# Designing a nanobody against a U-box domain-containing protein

An arginine on one of the target's helices is the landmark of this site, which mixes charged side chains with a scattering of leucines. The target is a U-box domain-containing protein from a flowering plant, and the sequence may cover just one domain. Structures and binding outcomes alike are predicted, with nothing measured.

Target: MEAGIVTALLEILNNKKLGMVDEALSIFLLLASHPSCRSEVGTTSFVEIIVQIIKEGTPKNKECALSVLLELGLNNNSLMVHALGFGLHEHLSDIAKTGTSRAQRKANSLIQLSRKCS

Starting nanobody: QVQLQESGGGLVQAGGSLRLSCAVSGSISSSSSMDWYRQAPGKQRELVASLVGGRLTDYADSVKGRFTITRDNAKNTVYLQMNSLKPEDTAVYYCHADNWILGPFNDDGEYWGQGTQVTVSS

Computed backbone of the complex, before any changes:
């Protein structure tokens, strides 16, 4: 995977005024689903952005960000540790109680996964 | 395009067992969920069991310890083993898949089977 497309997508996620967060997250989800692309997507800076979207994004953005994190985290324990370092655990617990049905299920899966990482 | 087809339902006495099958045609992301839901007459459809990424399982409290979800990748089939069945388990059981690649932007990422009836007599 060429690093240029990941960099461009990160710029879109960081520039919320462009209004393309949904599109960028959708592309990241596709990249995260492919083993050959997964390692280039799951950088520490990307994980921090994803956790921020889980904290403060729209409900739709949160669902997609949870999916991206789960896709990456199922195959990378150290990525989960980094995500927890960005304060993820409190937000997962909150979403598991108050989110949409799909968000609750994704948050519960991530909570289960995070327990297996220690 | 994903299609789900359930089988294995039927009539069974309380305390008995059934194994439901869900044949999957098409391709689903490795991190997708494969789930079983059920709906009893006059009630809302409820999640019974979930299998995420072929690894992470979760169950409704009412079925924990009695039901087991598994996947056979070679047959592209998901199973629900139901043991120690109770009359309260009587419902139509639905296979469900959530293909997360399409999820947030397109609800077409969810797929449902037609359902299979499970009836547990006392």

Numbering is sequential along each chain and follows no antibody scheme. At the start, binder Ser33 and Asp35 meet that arginine, Arg105, while binder Asp98 pairs with target Arg102. The binder's CDR2 lies against target Leu74, and its CDR3 brings Trp100, Ile101 and Phe105 onto the helices. Each round makes two swaps in the template, the best binder so far, and is judged against it.

## Round 1: D98Y+E110Y

Mutant: D98Y+E110Y; predicted classification: affinity-neutral. In CDR3, Asp98 gives up its salt bridge to target Arg102, but the tyrosine packs against Arg102 and Lys106 and hydrogen-bonds to the lysine. Tyr110 packs and hydrogen-bonds with Arg102, which the glutamate only grazed. These gains may offset the lost charge pair. The template stays.

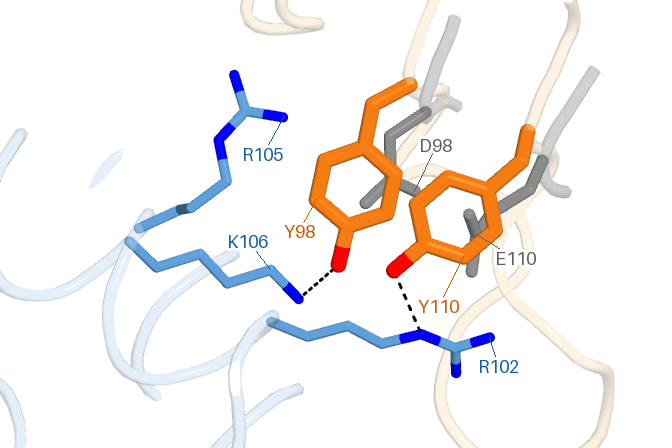
D98Y+E110Y beside target Arg102, Arg105 and Lys106, with old side chains gray, new ones orange and target residues blue. Each close-up shows one of several predicted models, with close polar atoms joined by dashes; some don't hold up in repeat predictions, and the text doesn't count them.

## Round 2: S30Q+D58N

Bearing S30Q+D58N, the binder is predicted to bind more strongly. Gln30 in CDR1 finds no lasting partner, where serine brushed target Arg38 and Glu71. In CDR2, the previously idle position 58 loses its charge and rests against target Gln112. Binder Tyr37 and Trp100 also gain hydrogen bonds to target Arg105 and Glu71, respectively, so the benefit may be indirect. Both swaps enter the template.

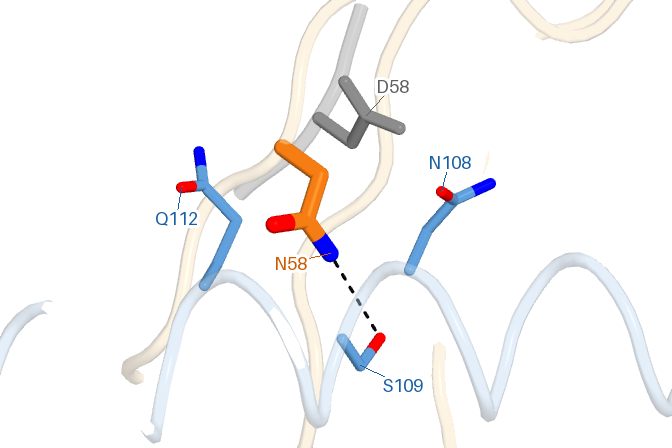
D58N with target Asn108, Ser109 and Gln112.

## Round 3: S31R+D98E

Should the binder carry S31R+D98E, its predicted affinity will fall. Arg31 in CDR1 turns a hydrogen bond to target Glu71 into a salt bridge, but sits near the like-charged target Arg38. Glu98 keeps the bridges to target Arg102 and Arg105 and adds Lys106. Binder Trp100, however, loses its bond to Glu71. Repulsion and disturbed neighbours may outweigh the new charge pairs, and neither swap is kept.

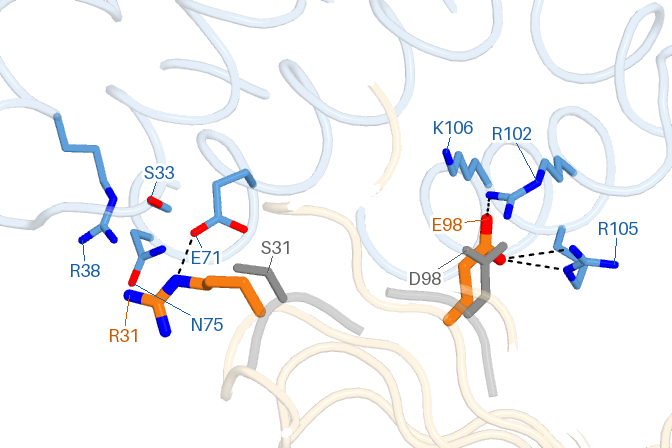
S31R+D98E with target Arg38, Glu71, Arg102, Arg105 and Lys106.

## Round 4: S33G+G103N

Modelled binding after S33G+G103N is worse than the template's. Binder position 33, in CDR1, has no stable contact before or after. In CDR3, the backbone hydrogen bond from Gly103 to target Arg102 disappears, as does binder Glu110's bridge to target Arg105. The loop may need a shape that glycine adopts more easily. The pair is dropped.

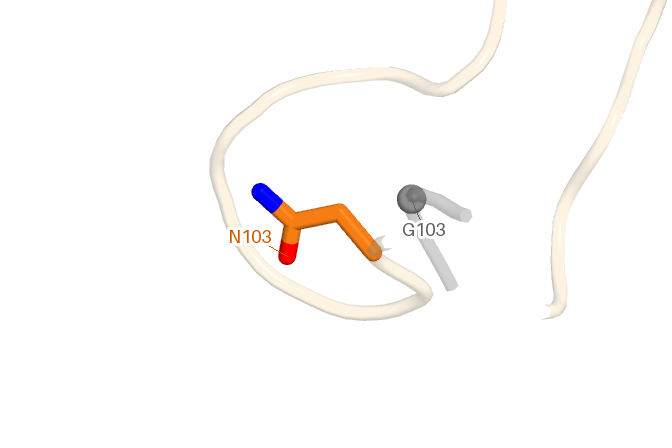
G103N, with no target residue near enough to draw.

## Round 5: W100R+E110Y

With W100R+E110Y, binding drops sharply, per model, and no reliable pose emerges. Binder Trp100 had covered target Ser67 and Leu70 and bonded to Glu71, while binder Glu110 bridged target Arg102 and Arg105. Since E110Y was tolerated in round 1, albeit in another background, suspicion falls on replacing the broad ring with a flexible cation. The template stands.

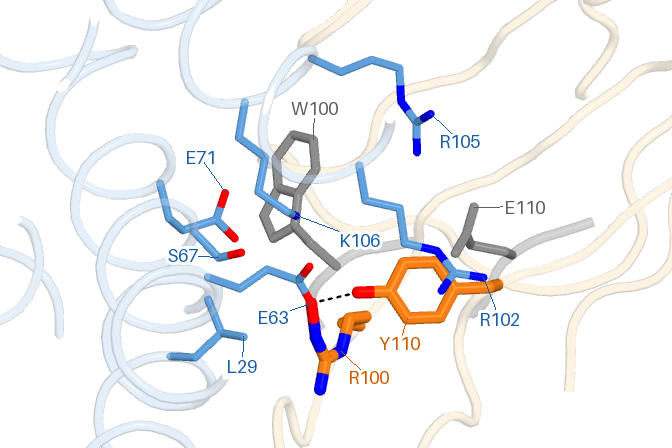
W100R+E110Y with target Leu29, Ser67, Glu71, Arg102 and Arg105.

## Round 6: S33T+F105W

Mutant: S33T+F105W; predicted classification: affinity-neutral. Binder Thr33, like the serine, makes no lasting contact. Phe105 in CDR3 lay against target Asp22, Leu25, Lys60 and Cys64, whereas tryptophan settles on none of them. Binder His96 picks up target Arg105, but the contacts do not explain why the losses cost so little. Neither swap is adopted.

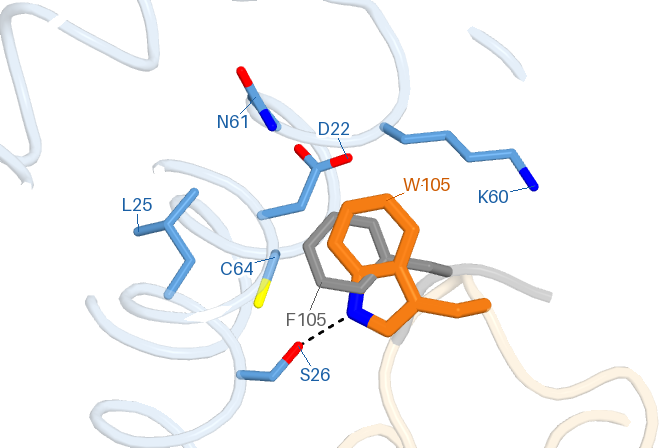
F105W with target Asp22, Leu25, Lys60 and Cys64.

## Round 7: I101V+G103P

Bearing I101V+G103P, the binder is predicted to bind far less strongly, and cannot be placed with confidence. Valine shortens the CDR3 side chain that reached target Leu29 and Ser33. Proline stiffens the backbone where Gly103 bonded to target Arg102. Lost glycine flexibility would fit round 4 too, though either swap could contribute. Both are discarded.

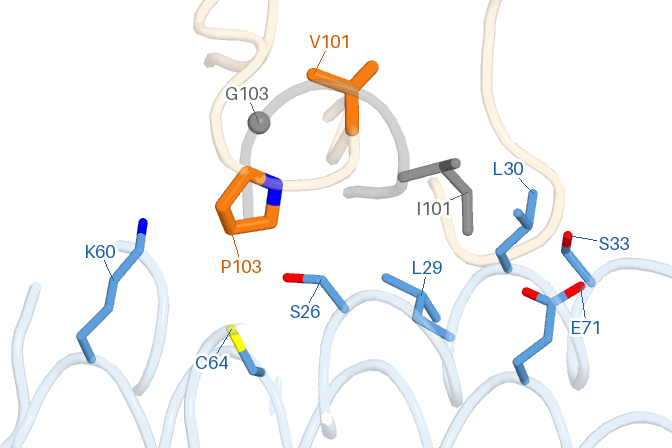
I101V+G103P with target Leu29, Leu30, Ser33 and Cys64.

## Round 8: L56N+F105K

Should the binder carry L56N+F105K, its predicted affinity will fall steeply, leaving no dependable pose. Leu56 in CDR2 had packed against target Leu74, Ser109 and Lys116, and asparagine is a polar substitute for that greasy contact. Binder Lys105 brings positive charge where phenylalanine touched target Leu25 and Lys60. Both plausibly hurt, and the template is unchanged.

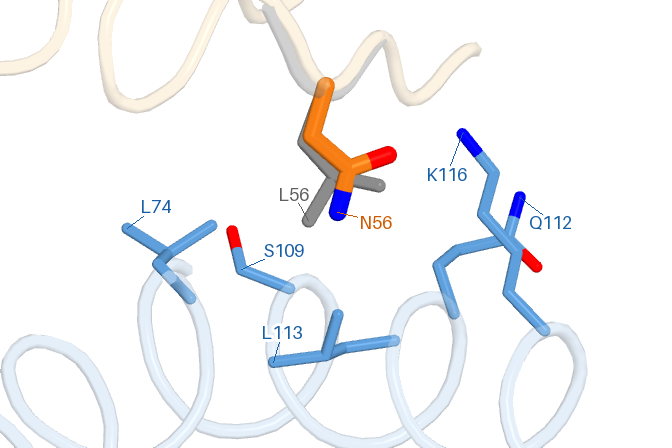
L56N, laid onto the earlier design's pose, with target Leu74, Ser109, Leu113 and Lys116.

## Round 9: S31N+D35S

Modelled binding after S31N+D35S is worse than the template's. Binder Asn31 preserves the hydrogen bond to target Glu71 and adds packing. Binder Asp35 only skimmed target Arg105, and serine loses even that, while binder Asp98 lets go of target Arg102. An acid near these arginines may help even without close contact. The swaps are set aside.

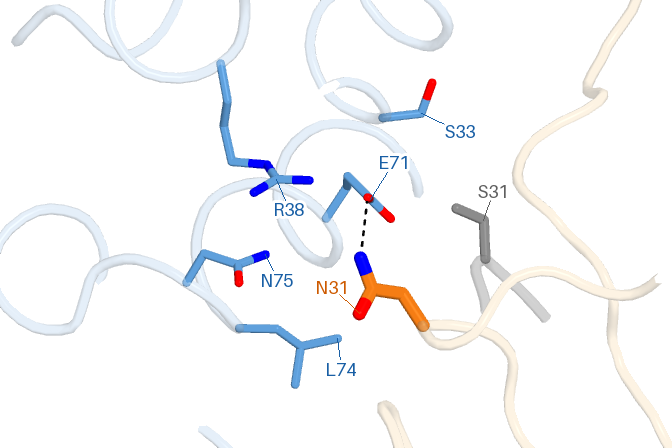
S31N with target Arg38, Glu71 and Asn75.

## Round 10: V52H+D98F

With V52H+D98F, binding drops sharply, per model, and the pose becomes uncertain. Histidine may be too bulky or polar where CDR2's Val52 met target Leu70 and Ser109. Phenylalanine at binder position 98 cannot bridge target Arg102 and Arg105, nor hydrogen-bond as tyrosine did in round 1. The two effects cannot be separated, and neither swap is kept.

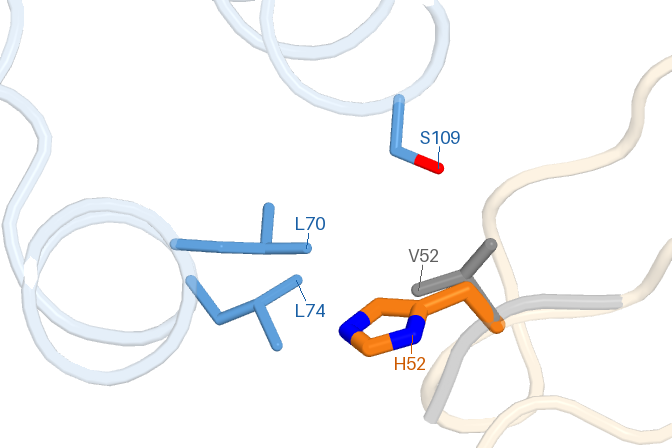
V52H with target Leu70, Leu74 and Ser109.

## Round 11: V52N+L56V

Mutant: V52N+L56V; predicted classification: strongly affinity-reducing. No trustworthy pose results. Both CDR2 residues had touched target Ser109, with Val52 also on Leu70 and Leu56 on Leu74 and Lys116. Making one polar and the other shorter probably weakens a shared hydrophobic patch. The template remains.

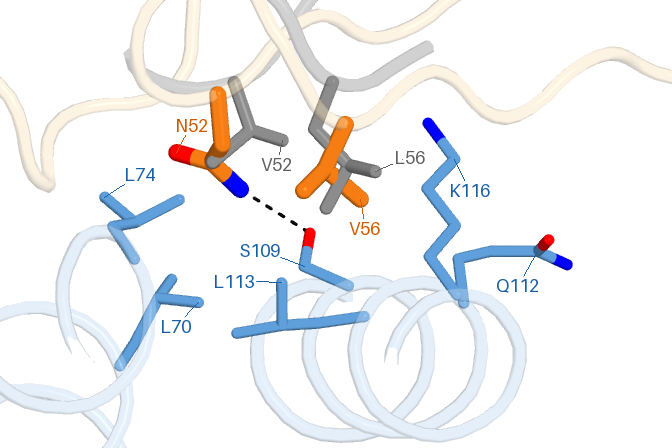
V52N+L56V with target Leu70, Leu74, Ser109 and Lys116.

## Round 12: D35Q+F105S

Bearing D35Q+F105S, the binder is predicted to bind less strongly. Binder Gln35 stays on the fringe of target Arg105, now without a charge. Binder Ser105 abandons the phenylalanine's contacts around target Leu25 and Cys64. The pose shifts, and binder Trp100 leaves target Leu70 for Glu63. Lost bulk, lost charge or both may let the binder slide. The pair is dropped.

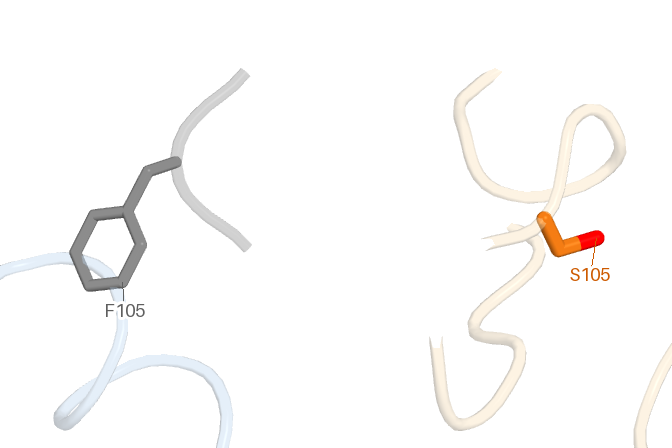
F105S, with the old binder laid onto the new pose and no target residue near enough to draw.

## Round 13: I101L+D107G

Should the binder carry I101L+D107G, its predicted affinity will rise. Leu101 retains the isoleucine's packing on target Leu29 and Ser33. Gly107 removes an acid that only brushed target Lys60 and Arg102. Binder Asn99 and Leu102 gain backbone hydrogen bonds to Arg102, suggesting that CDR3 settles more comfortably around it, through either swap or both. This becomes the template.

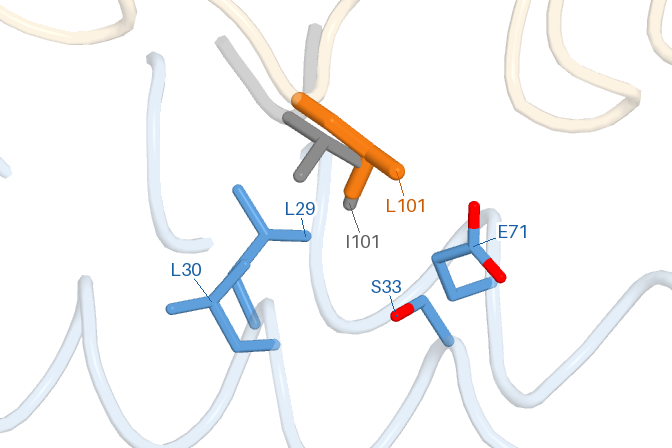
I101L with target Leu29, Leu30 and Ser33.

## Round 14: Q30S+G53R

Modelled binding after Q30S+G53R is far better than the template's. Binder position 30 returns to serine, still without a stable contact. In CDR2, Gly53 scarcely reached target Leu74, but arginine lies along it and forms a salt bridge with Glu71, suiting both the greasy and the acidic neighbour. Binder Asp35 also bridges target Arg105, although binder Ser31 and Val52 lose contacts. Arg53 is the likelier cause, though it is not tested alone. Both swaps carry forward.

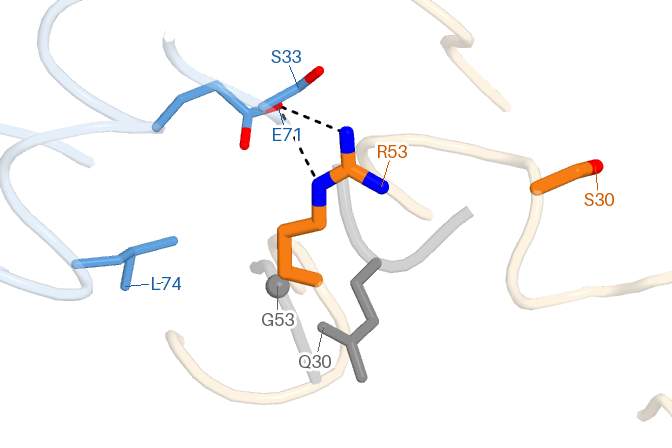
Q30S+G53R with target Ser33, Glu71 and Leu74.

## Round 15: D98W+W100Y

With D98W+W100Y, binding drops, per model. Binder Tyr100 keeps most of the tryptophan's contacts, including the hydrogen bond to target Glu71. Binder Trp98 packs against target Arg105 and Lys106 but forfeits the bridges to Arg102 and Arg105. Binder Asp35, Leu47 and Ser50 also stop packing on Arg105, so a disturbed arginine site may explain the decline. The template holds.

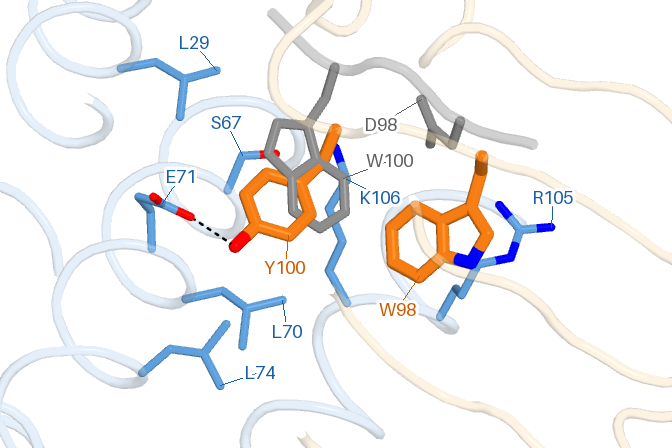
D98W+W100Y with target Leu70, Glu71, Arg105 and Lys106.

## Round 16: S33A+P104G

Mutant: S33A+P104G; predicted classification: strongly affinity-reducing. In this template, binder Ser33 hydrogen-bonds to target Arg105, which alanine cannot do, and binder Asp35, Ser50 and Asp98 lose their packing there too. Pro104 only lightly touched the target, so its value may lie in shaping CDR3, which glycine would loosen. Neither swap is kept.

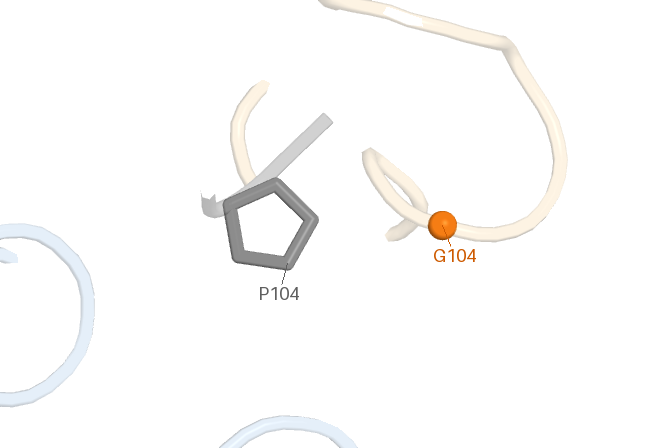
P104G, with the old binder laid onto the new pose and no target residue near enough to draw.

## Round 17: S32Y+R53G

Bearing S32Y+R53G, the binder is predicted to bind far less strongly. Tyr32 in CDR1 finds no partner, where serine grazed target Glu71. Binder Gly53 gives up the bridge to Glu71 and the packing on Leu74, and binder Asp35 loses its bridge to target Arg105. This mirrors round 14 and supports a role for Arg53, though the tyrosine may add to the loss. Both swaps are discarded.

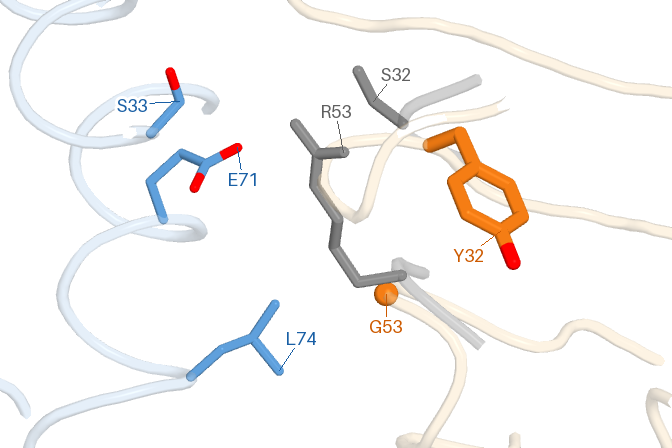
S32Y+R53G with target Ser33, Glu71 and Leu74.

## Round 18: S50E+L56I

Should the binder carry S50E+L56I, its predicted affinity will fall steeply. In CDR2, Glu50 packs against target Arg105 as serine did, but forms no salt bridge. Ile56 keeps target Leu74 and Ser109 while trading Leu113 and Lys116 for Gln112, and binder Arg55 loses its bond to target Asn75. Crowding at the arginine or a poorer fit from isoleucine's branching could be responsible. The template stays.

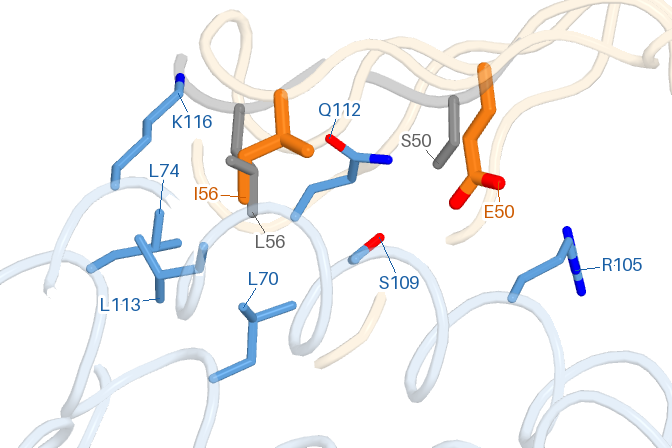
S50E+L56I with target Leu74, Arg105, Gln112, Leu113 and Lys116.

## The resulting design

The best design is the template from round 14, which differs from the start by G53R+D58N+I101L+D107G. It is predicted to bind far better than the start, with a confidently modelled interface.

Final nanobody: QVQLQESGGGLVQAGGSLRLSCAVSGSISSSSSMDWYRQAPGKQRELVASLVRGRLTNYADSVKGRFTITRDNAKNTVYLQMNSLKPEDTAVYYCHADNWLLGPFNGDGEYWGQGTQVTVSS

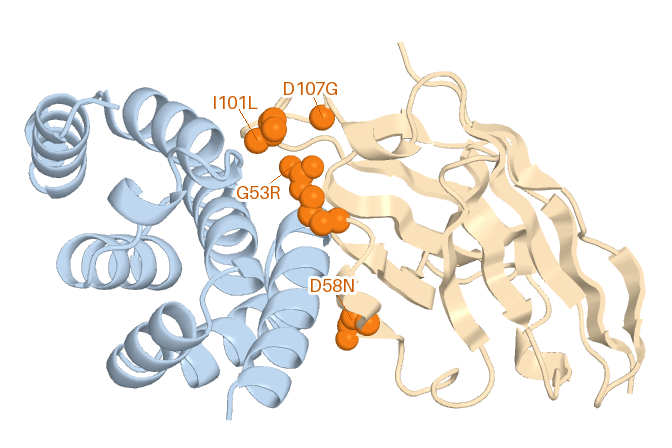
The final complex, with the target pale blue, the binder pale orange and side chains that differ from the start as orange spheres.

## What the target wants

The predictions favor enclosing target Arg105 with acids at binder positions 35 and 98, hydroxyls from Ser33 and Tyr37, and packing from Leu47 and Ser50. Target Arg102 takes salt bridges from binder Asp98 and Glu110, plus hydrogen bonds from the CDR3 backbone. Around target Glu71 and Leu74, the favored partner is an arginine at binder position 53, offering both charge and a long aliphatic stem.

Hydrophobic binder residues carry much of the rest: Leu56 against target Leu74 and Leu113, Trp100 over Leu29 and Leu70, Leu101 beside Leu29 and Leu30, and a large aromatic at 105, where phenylalanine meets Leu25 and Cys64. The predictions also favor retaining binder Gly103 and Pro104, along with the incoming Asn58 and Gly107.

Because swaps come in pairs, the cautions are inferences. The predictions argue against polar or β-branched replacements for binder Leu56, polar residues at 52, cations at 100 or 105, and removing the acid at 35. They also discourage adding charges merely because an opposite one is near, since variants with Arg31 or Glu50 are both predicted to bind less well.